Researcher: This site on a Clostridiaceae thymidylate synthase mixes aromatic and small nonpolar side chains with histidines and charged groups. How does a nanobody cover the greasy parts while satisfying the polar ones?

The target is: MKILIICSKSGGRFFQGEAFVKTDGIFANERVIPNFRNILYREDELEKNQHDLIEKECLFSEKVVQIVHLPNTYDILIDDPLEYFVEDFKYHDLAIAIGIHEDILIELPRLISKSGGKALIVPLESRTWLTKWVRDKTIEGCNKYNIEYAFPKPFCALEHGDFNLINNFIDEFRVGRPKFRLFVDKDKTILKAKVLITTPCGNLYNISKKLEGKKLGKEAKEAVAKYWHSFSCLGDVQIDPEVGDTIVHIGGHIHYSAIDDAEIIYIDK

The starting nanobody is: QLQLVESGGGLVQAGGSMRLSCAASRNEPLFEMGWHRQAPGKQRELVAKIIMRLILYADSVKGRFTISRDNTKNTVYLQMNSLKVEDTAVYYCAAQTFEDSSDYWGQGTQVTVSS

This is the structural model for those sequences.
Amino acid sequence: MKILIICSKSGGRFFQGEAFVKTDGIFANERVIPNFRNILYREDELEKNQHDLIEKECLFSEKVVQIVHLPNTYDILIDDPLEYFVEDFKYHDLAIAIGIHEDILIELPRLISKSGGKALIVPLESRTWLTKWVRDKTIEGCNKYNIEYAFPKPFCALEHGDFNLINNFIDEFRVGRPKFRLFVDKDKTILKAKVLITTPCGNLYNISKKLEGKKLGKEAKEAVAKYWHSFSCLGDVQIDPEVGDTIVHIGGHIHYSAIDDAEIIYIDK
Amino acid sequence: QLQLVESGGGLVQAGGSMRLSCAASRNEPLFEMGWHRQAPGKQRELVAKIIMRLILYADSVKGRFTISRDNTKNTVYLQMNSLKVEDTAVYYCAAQTFEDSSDYWGQGTQVTVSS
């Protein structure tokens, strides 16, 4: 699967009054893109050796055909959002749009369709990134051009749903709602923790290293909570009225609960 | 259920200092801990809270109050300096778990700042 990433330039956030959604270059450039470069696996090596991942340059980055960085600063009025695209989109199967201006997002279904795109993921790390009206317009565009869509809130809430290409993205790249495989001894001590599905921000790899030596259950969950605190989540700290909770709390809960959903492999020792 | 126990509080002269503490009844790390206050005839308002390494203060206390957390004990502290009469309120400890979105509250402790 070929991936297009569309994000804002690294650095600041754009704010255009209370009626507009802020743009964000920080989550994409300081969390998502670095983590995607650090996903170290090969499909053929995973099949050959189920207990070991070979640390090599990230094969995930070879599937990203283009990263488009949009400006952080816009004119007060955007007359023609298409003027902000310096280059044409390359052929891709799926696009990911992170922290971009809402007027540009509305145009994406048409633009990605012209370049072969059949799926669009728009992660929402803040209550301010997407108004309901813009989401509805983006969905209208996606339906018009036969494009699958997801608006995970936050990105680490992305999981299998009704859309096949989005499901295939999760399966091929192992990114979304976190999942562990835990190798435990007969005393329920975790000998090794493998990341089966990493969160887009990359925190799960840090947490997995701290699970070794912990007992399954309460002790392991305490370790997840402790080491989640040591990593800076960029989720919004204010209550999102759509979900009745903060985005940062949803992200914390997702990481905390990943132990409950883990695959357990007992090692006879 | 999670229980929060505040300590500290009492009477202090304007310009003085006071330290509040709050201990949670469980040892597992909490998602968030913080302090709110309610002055007579006013709504309860956020004073300070800690989420991970993020610390948030109400504008009215910035530079005067310092919140800190001991994760090994699930205890949060509020150091209040340069106290003003306007800081007179009942101070409530608040916490949130990873498991749910409910807020948990202590019973409150009175802070009275005299002129």

Modeller: Every structure and outcome here is a computed prediction, with no assay behind it. Numbering is sequential along each chain rather than by antibody convention; residues named above 200 are the target's, the others the binder's.

Researcher: The first step is M52S in CDR2. The methionine lies against W228, H229 and C233, and its backbone hydrogen-bonds to H229. Is the change enhancing, neutral or detrimental?

Modeller: Enhancing, by prediction, so this becomes the parent, the design that further changes build on. Serine touches H229 and hydrogen-bonds to it through its side chain. Elsewhere, E99 gains a salt bridge with K221, and Q96 and F98 gain hydrogen bonds to H249. A small hydroxyl beside H229 may let the loops settle better.

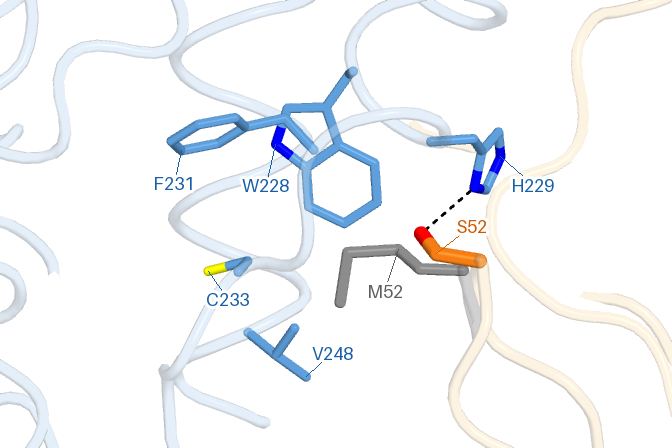
M52S beside W228, H229 and C233, with the old side chain gray, the new one orange and target residues blue. Here and below, any dashes link polar atoms that lie close in one sampled model; the description keeps to bonds found in a majority of the models.

Researcher: D100, in CDR3, makes a backbone hydrogen bond to H249. Would I regret ordering D100R?

Modeller: No, predicted binding improves, and the change is carried forward. Arginine keeps that bond, and S101 now rests against D245. Removing a negative charge near that acidic residue may be what helps.

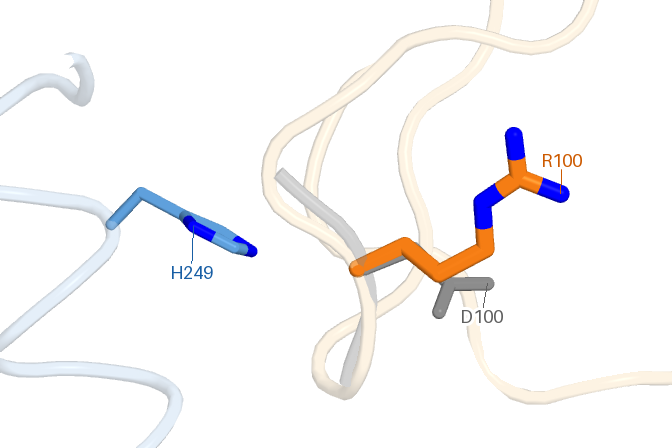
D100R beside the target's H249.

Researcher: Next come L30I in CDR1 and R100L together. The old residues bond through their backbones to H229 and H249, respectively. What would you expect for binding strength?

Modeller: Probably stronger binding; both changes join the parent. I30 keeps its bond, while L100 trades the H249 bond for packing against H253. K49 gains a hydrogen bond to V237's backbone, though F98 loses its bond to H249 and S101 leaves D245. Nonpolar contact with the histidine ring could explain the gain, but neither change can be credited alone.

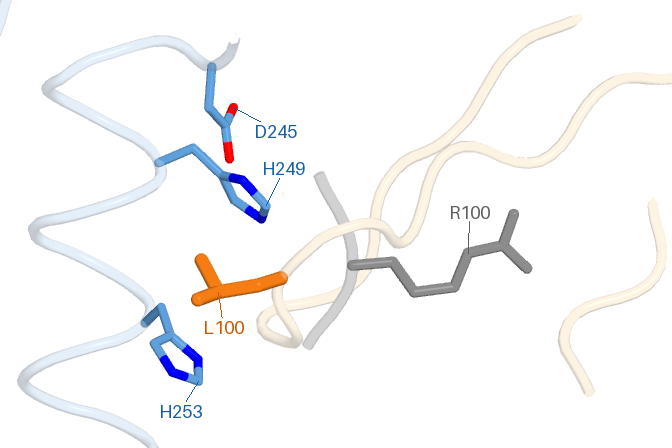
R100L with D245, H249 and H253.

Researcher: F98, in CDR3, nestles among A225, W228, H229, G252 and Y256, with a backbone bond to H253. Good or bad for binding: F98L?

Modeller: Bad, with a large predicted loss. Leucine retains most of those contacts but no longer reaches H229. P29 also comes away from E222 and A225, and K49 from V237. This pocket probably needs the broad, flat ring to fill it.

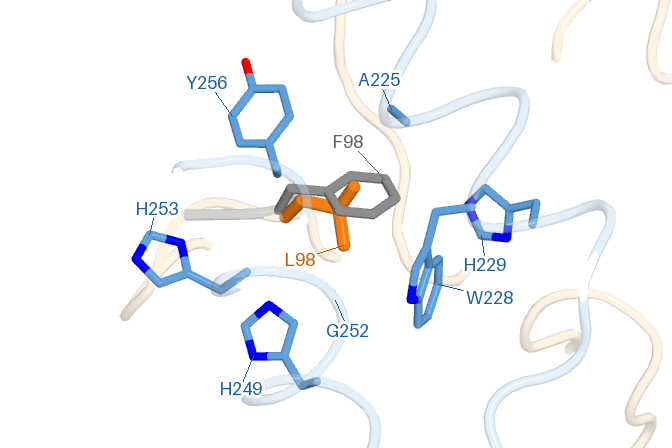
F98L among A225, W228, H229, G252 and Y256.

Researcher: F31, in CDR1, touches W228, V248 and H249. Does binding go down after F31M?

Modeller: No, it is predicted to stay about level, and the parent keeps F31. Methionine holds W228 and H249 and exchanges V248 for G252, while I51 picks up V237 and V248. A flexible nonpolar chain seems an adequate substitute for this ring.

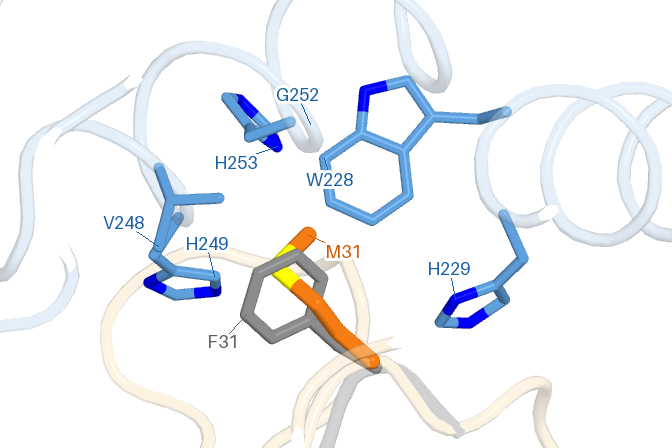
F31M with W228, V248, H249 and G252.

Researcher: E99, in CDR3, has a salt bridge with K221 and a backbone bond to H249, but sits near the similarly charged D260. How would you classify E99M?

Modeller: As strongly detrimental to predicted affinity. No reliable bound arrangement emerges, so there are no new contacts to describe. Losing a charged group in these polar surroundings may be costly.

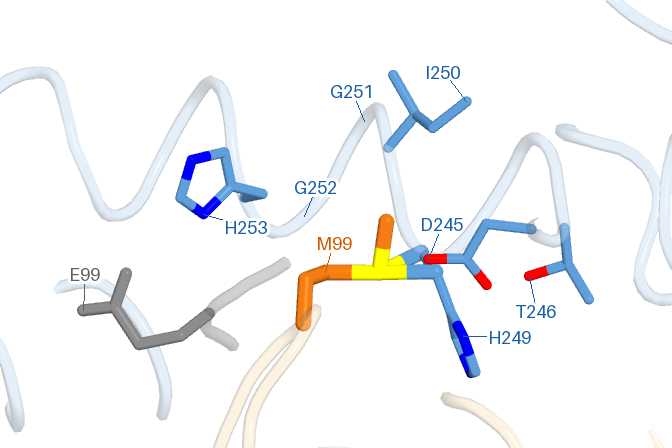
E99M with D245, H249 and H253.

Researcher: L56, in CDR2, leans on V237, and L100 on H253. Would I regret ordering L56F with L100Y?

Modeller: Probably; modelled binding gets worse. F56 still meets V237, and Y100 touches I250 as well as H253. These contacts don't explain the decline, and the two changes cannot be separated.

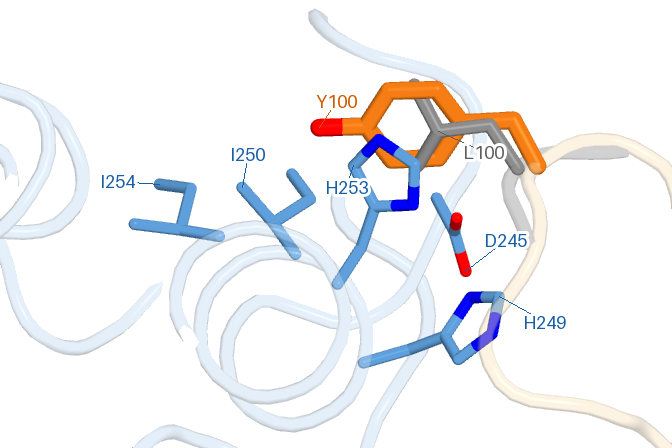
L100Y beside I250 and H253.

Researcher: What should L100E alone do, putting an acid where leucine meets H253?

Modeller: It is expected to weaken binding. The backbones of E100 and F98 bond to H249, and S101 bonds to D245, but the packing against H253 goes. As with the earlier aspartate, an acid near D245 seems unfavorable, even with extra hydrogen bonds.

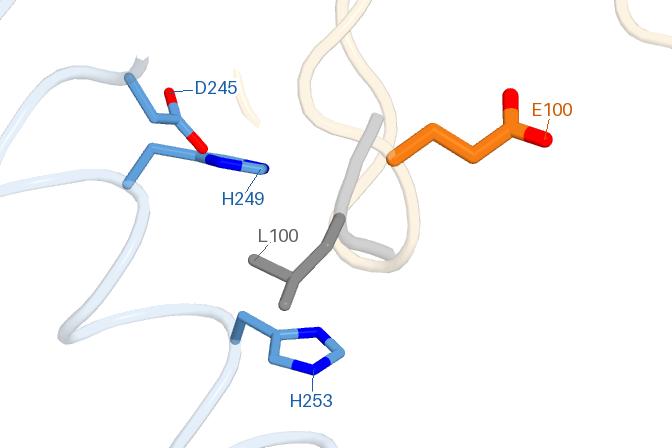
L100E with D245, H249 and H253.

Researcher: I30 contacts the target only through its backbone bond to H229. Is I30H good or bad?

Modeller: Bad: predicted binding is far worse. Histidine keeps the backbone bond, but S52 loses its hold on H229 and K49 its bond to V237. The aliphatic side chain may help position the loops without touching the target itself.

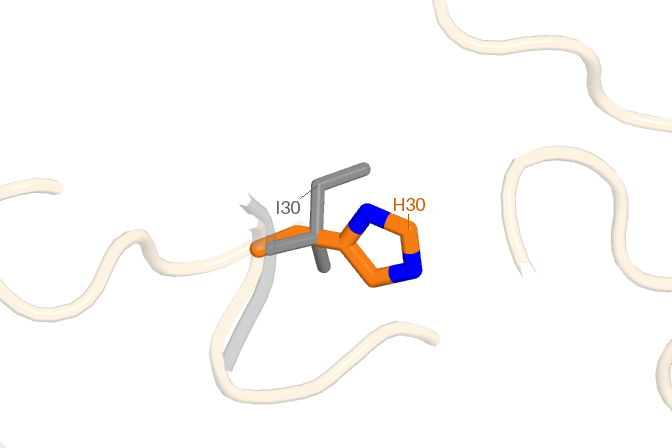
I30H, with no target residue close enough to be drawn.

Researcher: Back to F98, in its pocket between W228, H229 and Y256. Does binding fall with F98R?

Modeller: Yes, it is predicted to fall sharply, and the binder cannot be placed with confidence. Burying a charge there is probably expensive, and arginine, like leucine, lacks the aromatic ring.

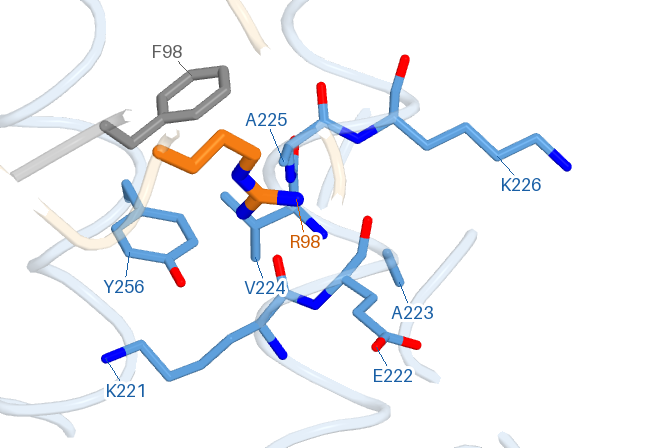
F98R laid onto the parent's pose, near K221, E222, A225 and Y256.

Researcher: E99K reverses the charge that pairs with K221 and lies near D260. Enhancing, neutral or detrimental?

Modeller: About neutral in the predictions, so E99 stays. Lysine loses the salt bridge and only grazes H249 and H253. That bridge therefore looks dispensable; with both K221 and D260 nearby, either charge may be acceptable.

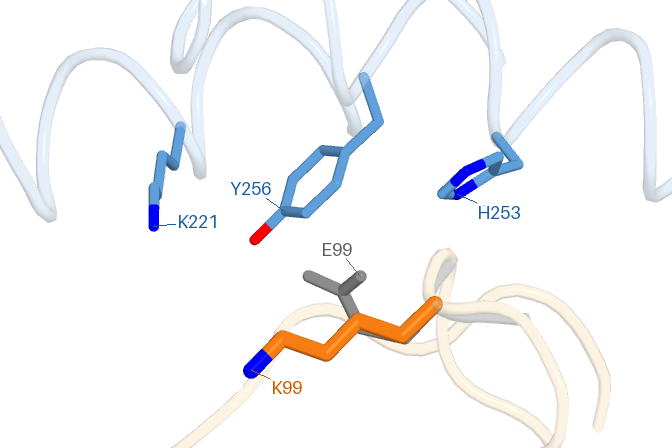
E99K with K221, H253 and Y256.

Researcher: E99Q keeps roughly the shape of K221's partner but removes its charge. Is that an order I'd regret?

Modeller: Probably, as computed binding is weaker. Glutamine keeps the backbone bond to H249 without the salt bridge. The binder shifts, and the hydrogen bonds from K49 to V237 and S52 to H229 disappear. Given the lysine result, carrying a charge seems to matter more than its sign.

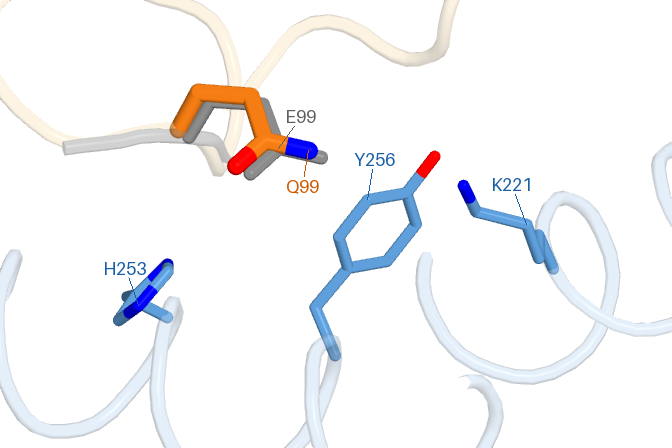
E99Q with K221, H253 and Y256.

Researcher: S52 touches H229 and hydrogen-bonds to it. What do you expect from S52N?

Modeller: Probably weaker binding. Asparagine still touches H229 but bonds to its backbone instead, and I51 gains contact with V237. Since methionine also trails serine, this spot may suit a small side chain with a short reach to the histidine.

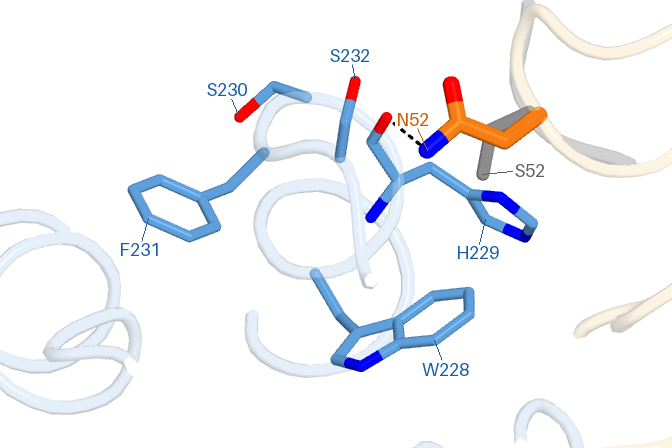
S52N beside W228, H229 and S230.

Researcher: And E99W, replacing the glutamate that pairs with K221 and bonds to H249: good or bad?

Modeller: Bad, by a wide predicted margin. No dependable model of the complex results, so the cause is uncertain. Together with methionine, it suggests that hydrophobic side chains are poorly suited here.

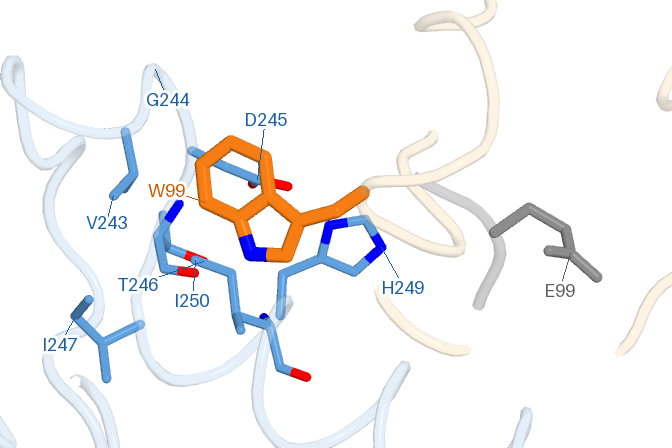
E99W laid onto the parent's pose, near D245, T246 and H249.

Researcher: Which design comes out best overall?

Modeller: The one carrying L30I, M52S and D100L, the last reached by way of arginine. It is predicted to bind far better than the start, with a confidently modelled interface.

Its sequence is: QLQLVESGGGLVQAGGSMRLSCAASRNEPIFEMGWHRQAPGKQRELVAKIISRLILYADSVKGRFTISRDNTKNTVYLQMNSLKVEDTAVYYCAAQTFELSSDYWGQGTQVTVSS

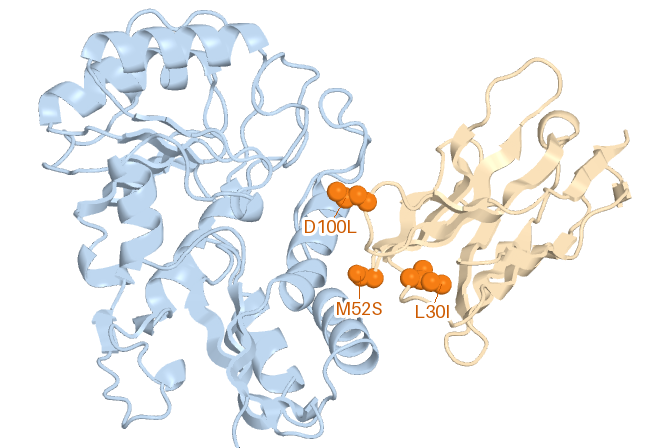
The whole final complex, target pale blue and binder pale orange, with side chains that differ from the start as orange spheres.

Researcher: So what does this target want from a binder?

Modeller: The predictions favor phenylalanine at 98, filling the pocket lined by A225, W228, H229, G252 and Y256. Around it they favor a small hydrogen-bonding serine at 52 against H229, an aliphatic residue at 30, leucine at 100 against H253, and a charged residue at 99, either glutamate or lysine. Position 31 accepts phenylalanine or methionine against W228 and H249. L54 and L56 cover V237, while backbone hydrogen bonds engage H229, H249 and H253.

They disfavor leucine or arginine at 98, histidine at 30, larger residues at 52, acids at 100, and uncharged residues at 99, especially hydrophobic ones. Aromatics at 56 and 100 also fare worse, at least when introduced together.